Side-chain chemistry at the interface between a minibinder and thioredoxin

The surface around the active site of thioredoxin poses a mixed chemical problem. Exposed tryptophan and methionine side chains lie among loops with polar backbone groups, and charged residues sit close by. A binder has to cover nonpolar surface while compensating the polar groups from which it displaces water. Here the target is a thioredoxin from Bacillota, and the binder is a helical minibinder of 91 residues.

Target sequence: MSELIQEIIGEEEFNNALSGDMPVVVDFWATWCGPCRMQAPILEEFAKEAQGKAKVVKVDVDENEAIAAKYNIMSIPTLMVFKNGESAEKSVGLTSAAKLSEMVLKHV

Starting binder sequence: EYEKFRKMMRDPGLRKEAIHLIKRESKRIVRENRDVMLPEDEELANDFYDQLEEFLETVDEMTDEEQERKIRWLIRQLERLERRLERRRRQ

A model of the two together, with the target as the first chain:
């Protein structure tokens, strides 16, 4: 269910989502992005498996231009992993379930 | 100035023409700045070209809103690429 994945609206909500001890996976996406639709089910399955170990959030780049600009997002989909409020991993393009797990769990 | 593209975004009948013009402008920017480009800049430009080709192949399957948002995104990325290369030239 998408209820495990928070949709970010604005920088305050984004910064709050990055707080805490758990790694946070951020999916930068947009409605017009075909490969982003393929990424979505991979993220939902990961979010179920990683409850209590990692957070997953989504940032629509059309609705969050300031955040996308801050992290220099120039292609989507892009996944980033944050740990302790700092960027730790970045994957541009459709990211496989195996690569997603590898990127995130080494920061758990 | 990108005002020309903004006016074309408002007219659904001009979407393919806007895509072609964005492609032409991107090629001009790369050609004029080739001397300062690094490998990562070339990769970004190639990714940009791939996005434009995919867009031309899929535009008729997209809603008018989706087309407008993607064109707006692409124009922003082109502006960012131009500014990035300008900073390299300044250094």
């Amino acid at each position: 269910m998408s209820e495990l994945i928070q949709e970010i609206i604005g920088e305050e909500e984004f910064n709050n989502a990055l707080s805490g001890d758990m790694p946070v996976v951020v999916d930068f996406w947009a409605t017009w992005c075909g490969p982003c639709r393929m990424q979505a089910p991979i993220l939902e399955e990961f979010a179920k498996e990683a409850q209590g170990k990692a957070k997953v959030v989504k940032v629509d780049v059309d609705e969050n231009e300031a955040i996308a600009a801050k992290y220099n997002i120039m292609s989507i989909p892009t996944l980033m992993v944050f740990k302790n409020g700092e960027s730790a991993e970045k994957s541009v393009g459709l990211t496989s379930a195996a690569k997603l797990s590898e990127m995130v769990l080494k920061h758990v | 100035e990108y005002e020309k593209f903004r006016k074309m975004m408002r007219d659904p009948g001009l979407r393919k023409e806007a895509i072609h013009l964005i492609k032409r402008e991107s090629k001009r920017i790369v050609r004029e700045n080739r001397d300062v480009m690094l490998p990562e800049d070339e990769e970004l430009a190639n990714d940009f070209y791939d996005q434009l080709e995919e867009f031309l192949e899929t535009v008729d399957e997209m809603t008018d809103e989706e087309q407008e948002r993607k064109i707006r995104w692409l124009i922003r990325q082109l502006e960012r690429l131009e500014r990035r290369l300008e900073r390299r030239r300044r250094q």

All structures and outcomes described here are computed predictions, and none has been measured. The starting binder faces the target with its third and fourth helices. Each step makes one mutation in the current lead, the best design so far, and is judged against it.

The first step, W to M at position 73 in the fourth helix, is predicted to weaken binding. The binder's tryptophan lies against target residues W32, V61, I73, M74 and I76. With methionine, the binder cannot be placed reliably on the target, so its new contacts are unknown. A thin, flexible chain is probably a poor substitute for a broad ring across this patch.

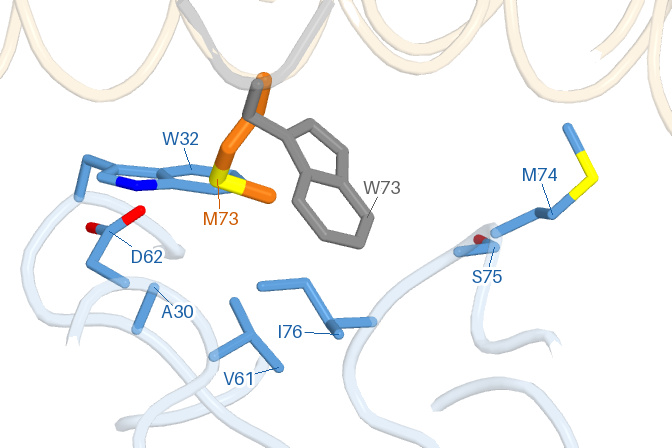
W to M at position 73 near target W32, V61 and M74, with the variant laid onto the earlier pose, the old side chain in gray, the new one in orange and target residues in blue. In every panel, a dashed line is a polar contact in that particular model; the text goes by what most predictions agree on, which may be fewer bonds.

Changing W to L at position 73 also weakens predicted binding, and again no dependable arrangement of the complex emerges. Leucine and methionine are both nonpolar, which suggests that hydrophobic character alone does not replace the size and flat shape of tryptophan.

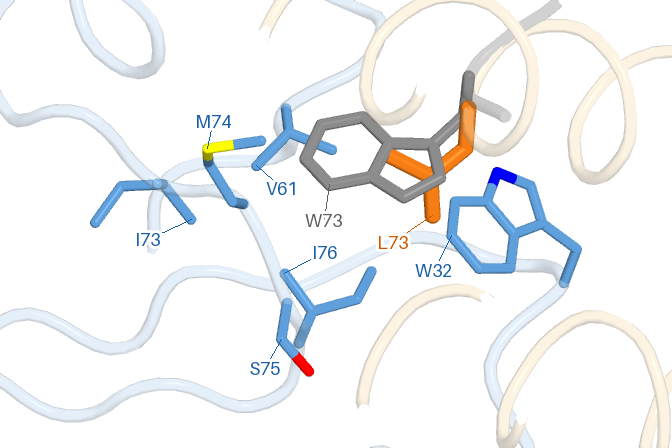
W to L at position 73, laid onto the earlier pose, with target W32, V61, I73 and M74.

One turn along the helix, Q to F at position 77 is predicted to weaken binding. The glutamine rests against target M74, whereas the position of the phenylalanine variant on the target is uncertain. Aromatic rings often pair well with methionine, but this one may be too bulky so near the target loop.

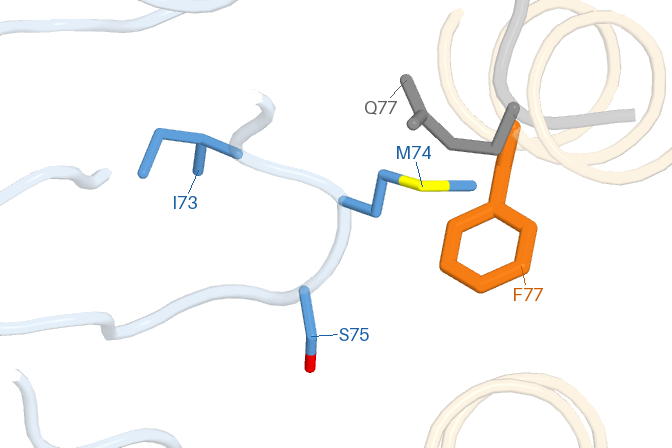
Q to F at position 77 beside target I73, M74 and S75.

In the third helix, D to E at position 47 is predicted to strengthen binding. Aspartate makes a hydrogen bond to target S75; glutamate keeps it and also reaches target M74 and V92. The extra methylene group seems to extend contact without giving up the acid. Although binder W73 loses its contact with target I76, this variant becomes the current lead.

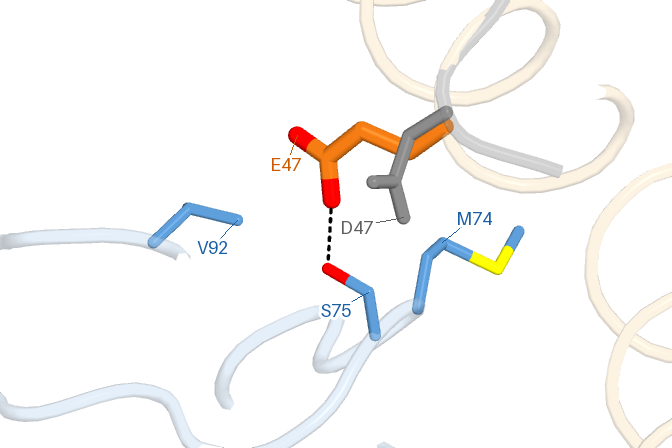
D to E at position 47 with target M74, S75 and V92, the old binder laid onto the new pose.

At the same site, E to N at position 47 gives weaker predicted binding. The shorter, neutral asparagine only grazes target S75 and V92, giving up the hydrogen bond and packing of glutamate. Binder Q51 gains a hydrogen bond to the backbone of target M74, and binder W73 regains target I76, but these apparently do not compensate.

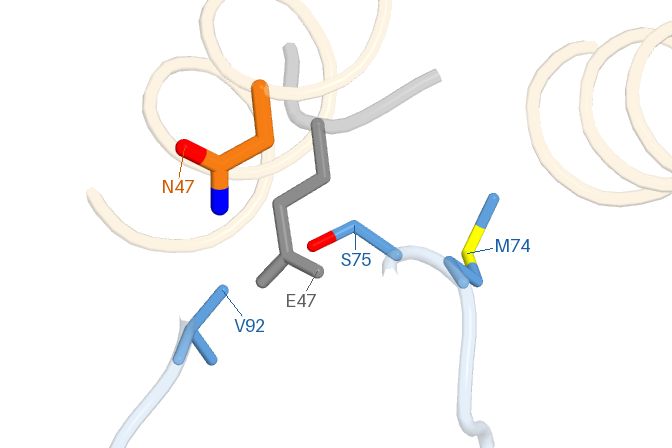
E to N at position 47 near target M74, S75 and V92.

The next mutation, L to R at position 44 in the third helix, is expected to weaken binding. Both side chains lie against target N72 and M74, but arginine brings a positive charge close to target K90. Repulsion is a likely cause, and a salt bridge gained between binder R80 and target E65 does not rescue the variant.

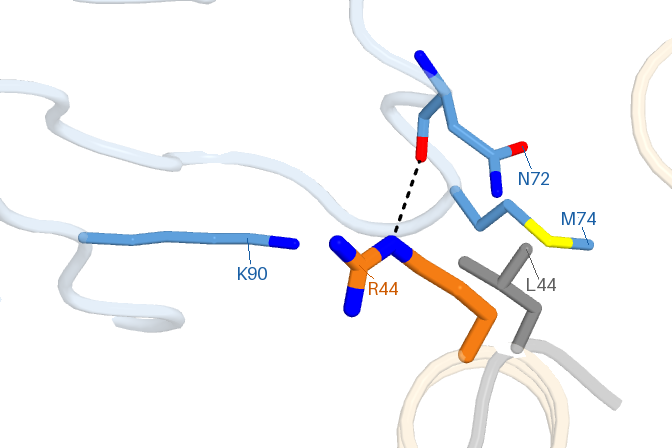
L to R at position 44 with target N72, M74 and K90.

Mutating K to F at position 70, in the fourth helix, is predicted to strengthen binding greatly. Like the lysine, phenylalanine contacts target W32, but it offers the indole a rigid, uncharged ring. Binder F55 also comes into contact with target W32, C33 and P35 at the active site. The gain may reflect both aromatic packing and this wider coverage. F70 joins E47 in the current lead.

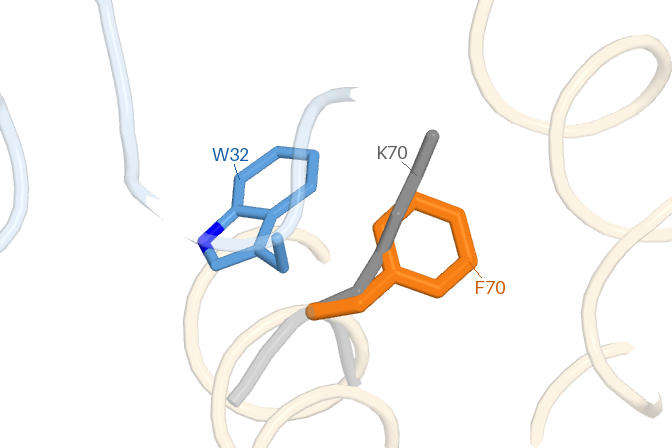
K to F at position 70 beside target W32.

With Q to M at position 51, in the third helix, predicted binding is about the same. Glutamine touches target S75 and forms a hydrogen bond to the backbone of target I76. Methionine keeps the former contact and trades the bond for packing against target W32. Elsewhere, binder E47, R69 and W73 lose contact with target M74, W32 and I73, respectively. The exchanges appear to balance, and Q51 stays.

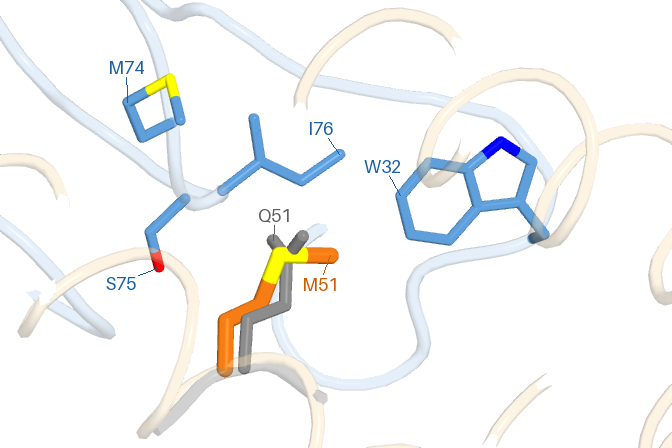
Q to M at position 51 among target W32, M74, S75 and I76.

Toward the end of the fourth helix, R to Y at position 84 is predicted to weaken binding. Arginine forms a hydrogen bond with target N72, while tyrosine finds no lasting partner, and binder E47 slips off target M74. The long, flexible arginine can probably deliver a hydrogen bond donor where the stiffer ring cannot.

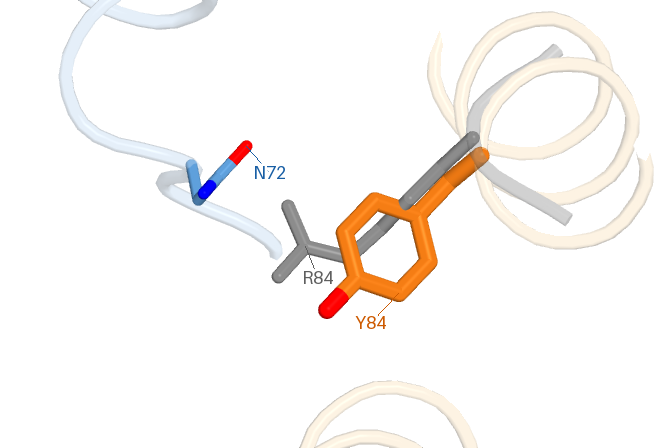
R to Y at position 84 near target N72.

E to G at position 47 causes a large fall in predicted binding. In the current lead, the glutamate lies against target M74 and V92 and now forms a salt bridge with target K90. Glycine merely brushes target M74 and S75, while target W32 gains contact with binder Q51 and loses it with binder R69. Removing the side chain sacrifices both charge pairing and packing, and glycine may also destabilize the helix.

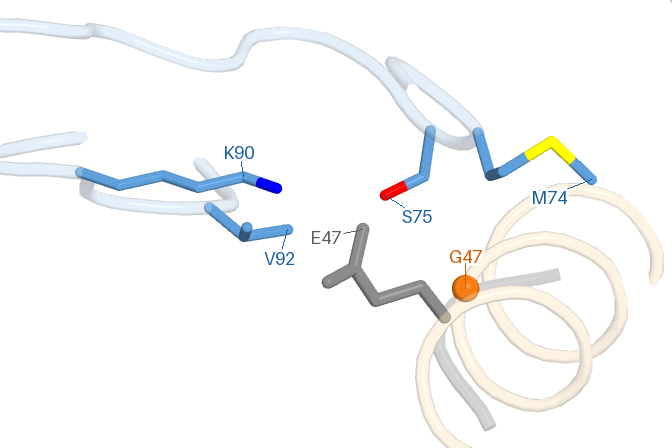
E to G at position 47 with target M74, S75, K90 and V92.

The following step, Q to N at position 77, is predicted to strengthen binding. In the current lead, glutamine bonds to the backbone of target I73. Asparagine bonds instead to the backbone of target M74, while still packing against that residue. Binder Q51 gains a hydrogen bond to target S75, although binder E47 and F48 leave target M74 and binder R80 loses its bond to the backbone of target A69. The shorter amide may fit the edge of this loop better. N77 is carried forward with E47 and F70.

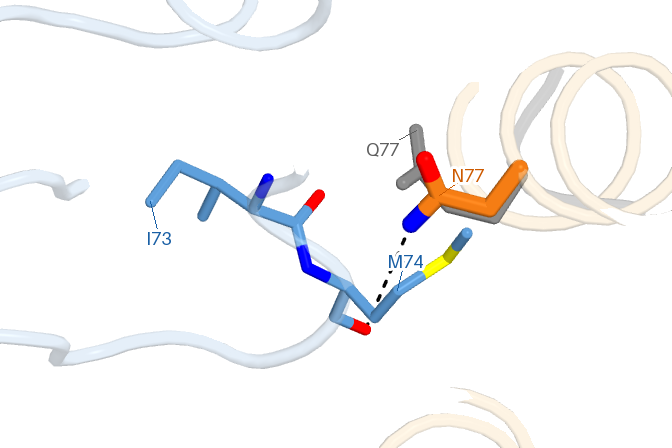
Q to N at position 77 beside target I73 and M74.

Changing Q to S at position 51 is expected to weaken binding. Glutamine packs against target S75 and forms hydrogen bonds to it and to the backbone of target I76; serine bonds only to the backbone of target M74. Binder W73 gains contact with target S75 and binder N77 a bond to the backbone of target I73, but binder F55 leaves target W32, C33 and P35. Since methionine is tolerated in an earlier lead, length may matter more here than hydrogen bonding.

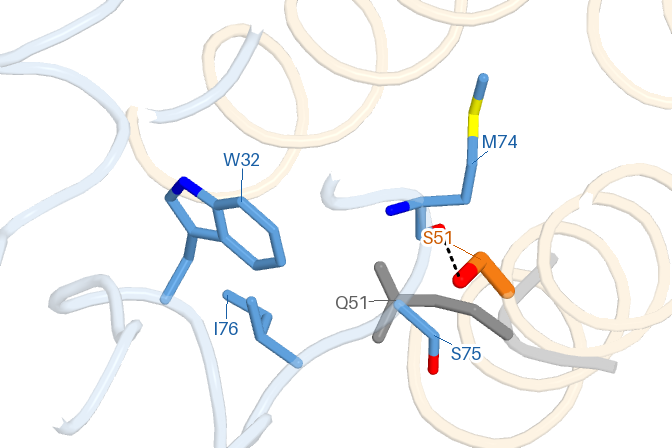
Q to S at position 51 near target W32, M74, S75 and I76.

Repeated in the current lead, W to L at position 73 is predicted to weaken binding severely. Leucine still touches target W32 and I76 but misses target V61, I73 and M74. Binder F55 also loses target C33 and P35, and binder R69 stops packing against target D62, while binder R80 gains a hydrogen bond to the backbone of target E65. Leucine seems too small to span the patch, in keeping with its earlier result.

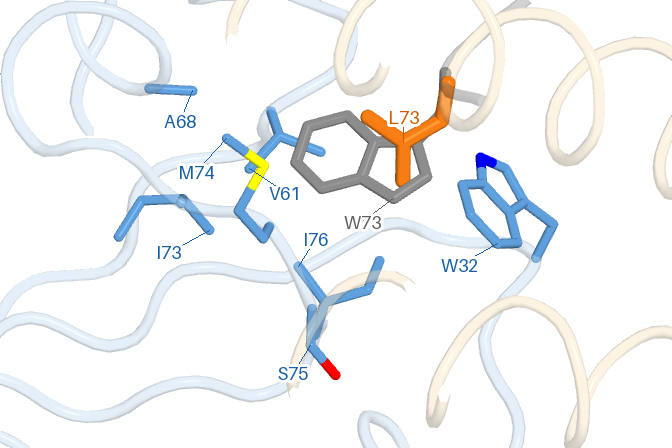
W to L at position 73 among target W32, V61, I73, M74 and I76.

The charge reversal E to K at position 42 leaves predicted binding essentially unchanged. Neither side chain at this third-helix site holds a contact with the target, which probably explains why its charge matters little. The current lead keeps E42.

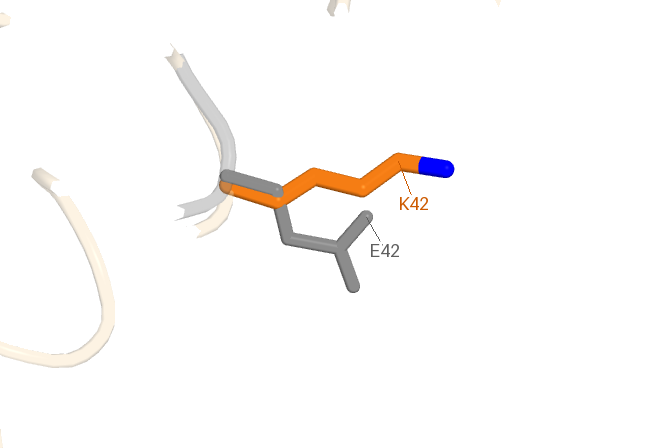
E to K at position 42, with no target residue near enough to be drawn.

R to K at position 69, in the fourth helix, makes little difference to predicted binding. Arginine lies against target W32 and D62 and forms salt bridges with target D62 and E63, whereas lysine keeps only the packing against D62. The contacts do not explain why these losses cost so little. R69 is retained.

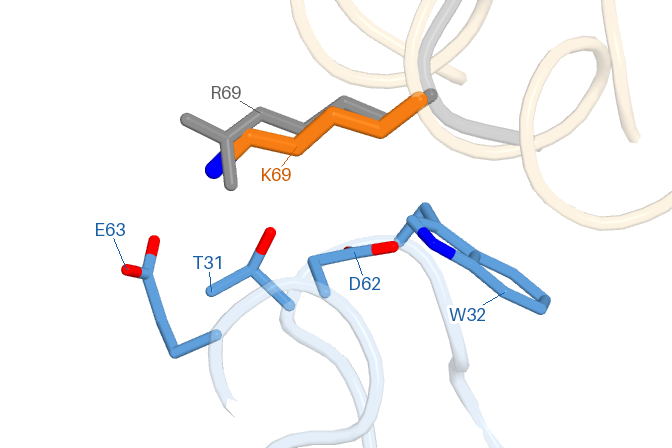
R to K at position 69 with target T31, W32, D62 and E63.

After W to F at position 73, binding is predicted to stay about level. Phenylalanine preserves contact with target W32, V61, I73 and M74, though not I76. Binder R76 and N77 gain hydrogen bonds to the backbone of target V61 and I73, respectively, while binder F55 leaves target W32, C33 and P35. Set beside methionine and leucine, this suggests that an aromatic ring is the important feature. It also indicates that the F55 contacts can be lost without a net penalty. The current lead keeps W73.

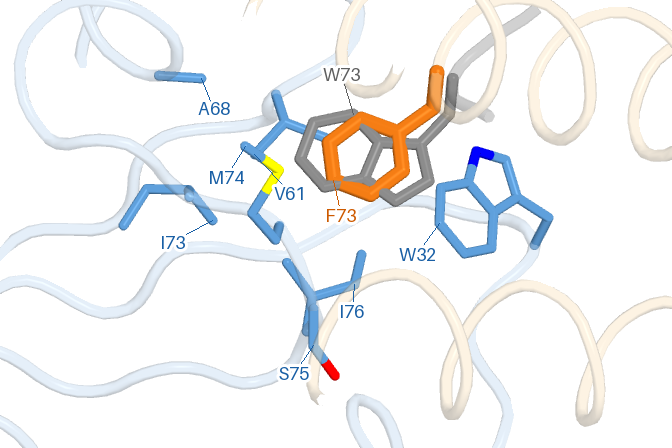
W to F at position 73 among target W32, V61, I73, M74 and I76.

The mutation E to I at position 47 is predicted to weaken binding. Isoleucine packs against target M74, S75 and V92, but cannot reproduce the salt bridge from glutamate to target K90. Binder Q51 trades its hydrogen bond to target S75 for one to the backbone of target M74, where binder N77 loses its own. Binder E66 and W73 gain contact with target T31 and S75, respectively, and binder R69 leaves target W32. Taken together, the variants at position 47 suggest a need for both negative charge and reach.

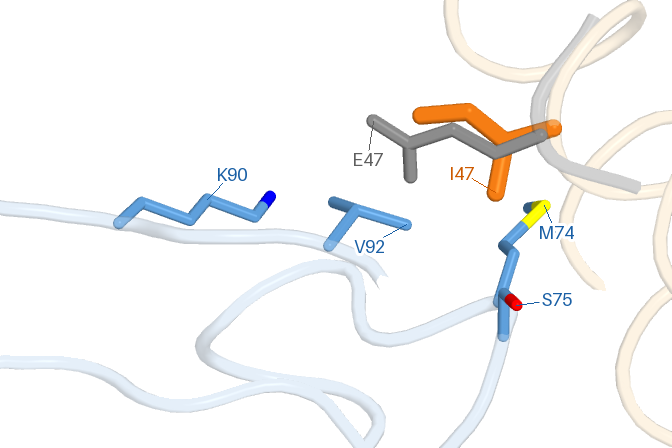
E to I at position 47 beside target M74, S75, K90 and V92.

L to F at position 56, in the third helix, has no appreciable effect on predicted binding. Neither residue engages the target steadily, so the added ring presumably has no partner there. Binder R69 loses its contact with target W32 at no evident cost, and the mutation is not kept.

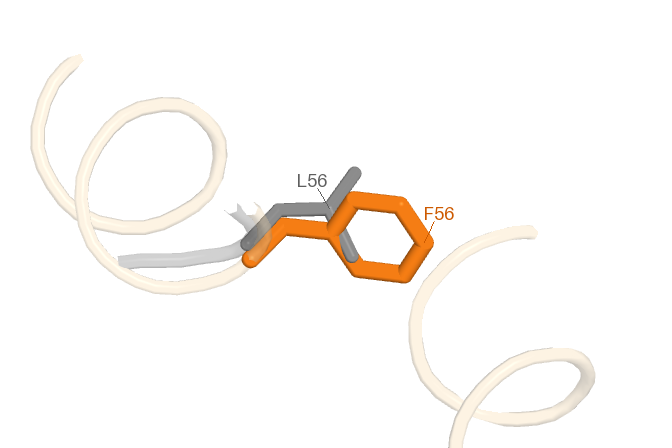
L to F at position 56, where no target residue is close enough to appear.

N to W at position 77 is predicted to weaken binding sharply. Tryptophan still touches target M74 but loses the hydrogen bond to its backbone. Binder E47 also parts from target K90 and V92, and binder R69 from target W32, while binder E66 gains contact with target T31. As may be the case with phenylalanine here, a bulky ring probably disturbs the seating of the helices against the loop.

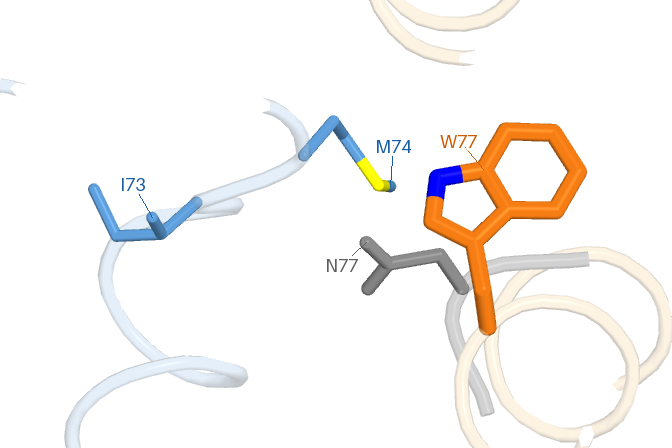
N to W at position 77 near target I73 and M74.

The best design overall combines D to E at position 47, K to F at position 70 and Q to N at position 77. It is predicted to bind far more strongly than the starting binder, and its interface is modelled with confidence.

Final binder sequence: EYEKFRKMMRDPGLRKEAIHLIKRESKRIVRENRDVMLPEDEELANEFYDQLEEFLETVDEMTDEEQERFIRWLIRNLERLERRLERRRRQ

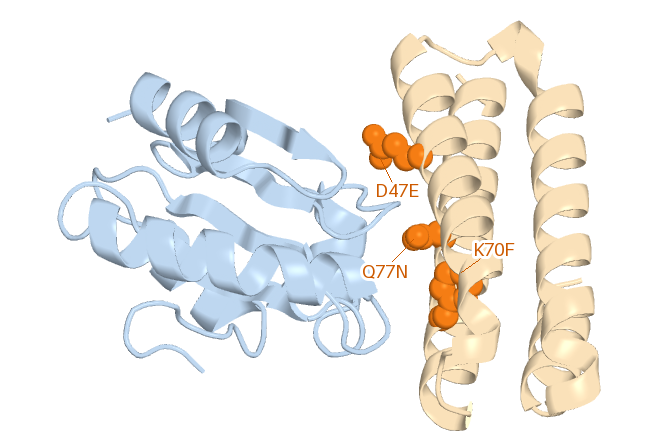
The whole final complex, with the target in pale blue, the binder in pale orange and the changed side chains E47, F70 and N77 as orange spheres.

Against this target, the predictions favor an aromatic center bordered by polar side chains of suitable length. Binder position 73 is best filled by tryptophan or phenylalanine, spanning target W32, V61, I73 and M74, and position 70 by phenylalanine against target W32. At binder position 47 they favor glutamate, which reaches target K90 and V92, and at position 77 the small amide of asparagine, which bonds to the backbone of target M74. A long side chain such as glutamine or methionine suits position 51. Toward the edges, leucine at 44 and arginine at 84 are preferred to the alternatives tried, while position 69 accepts arginine or lysine.

The predictions argue against methionine or leucine at binder position 73, bulky rings at 77, shorter or uncharged residues at 47, serine at 51, and a positive charge at 44 beside target K90. The mutations at positions 42 and 56, which make no lasting contact with the target, offer no predicted gain.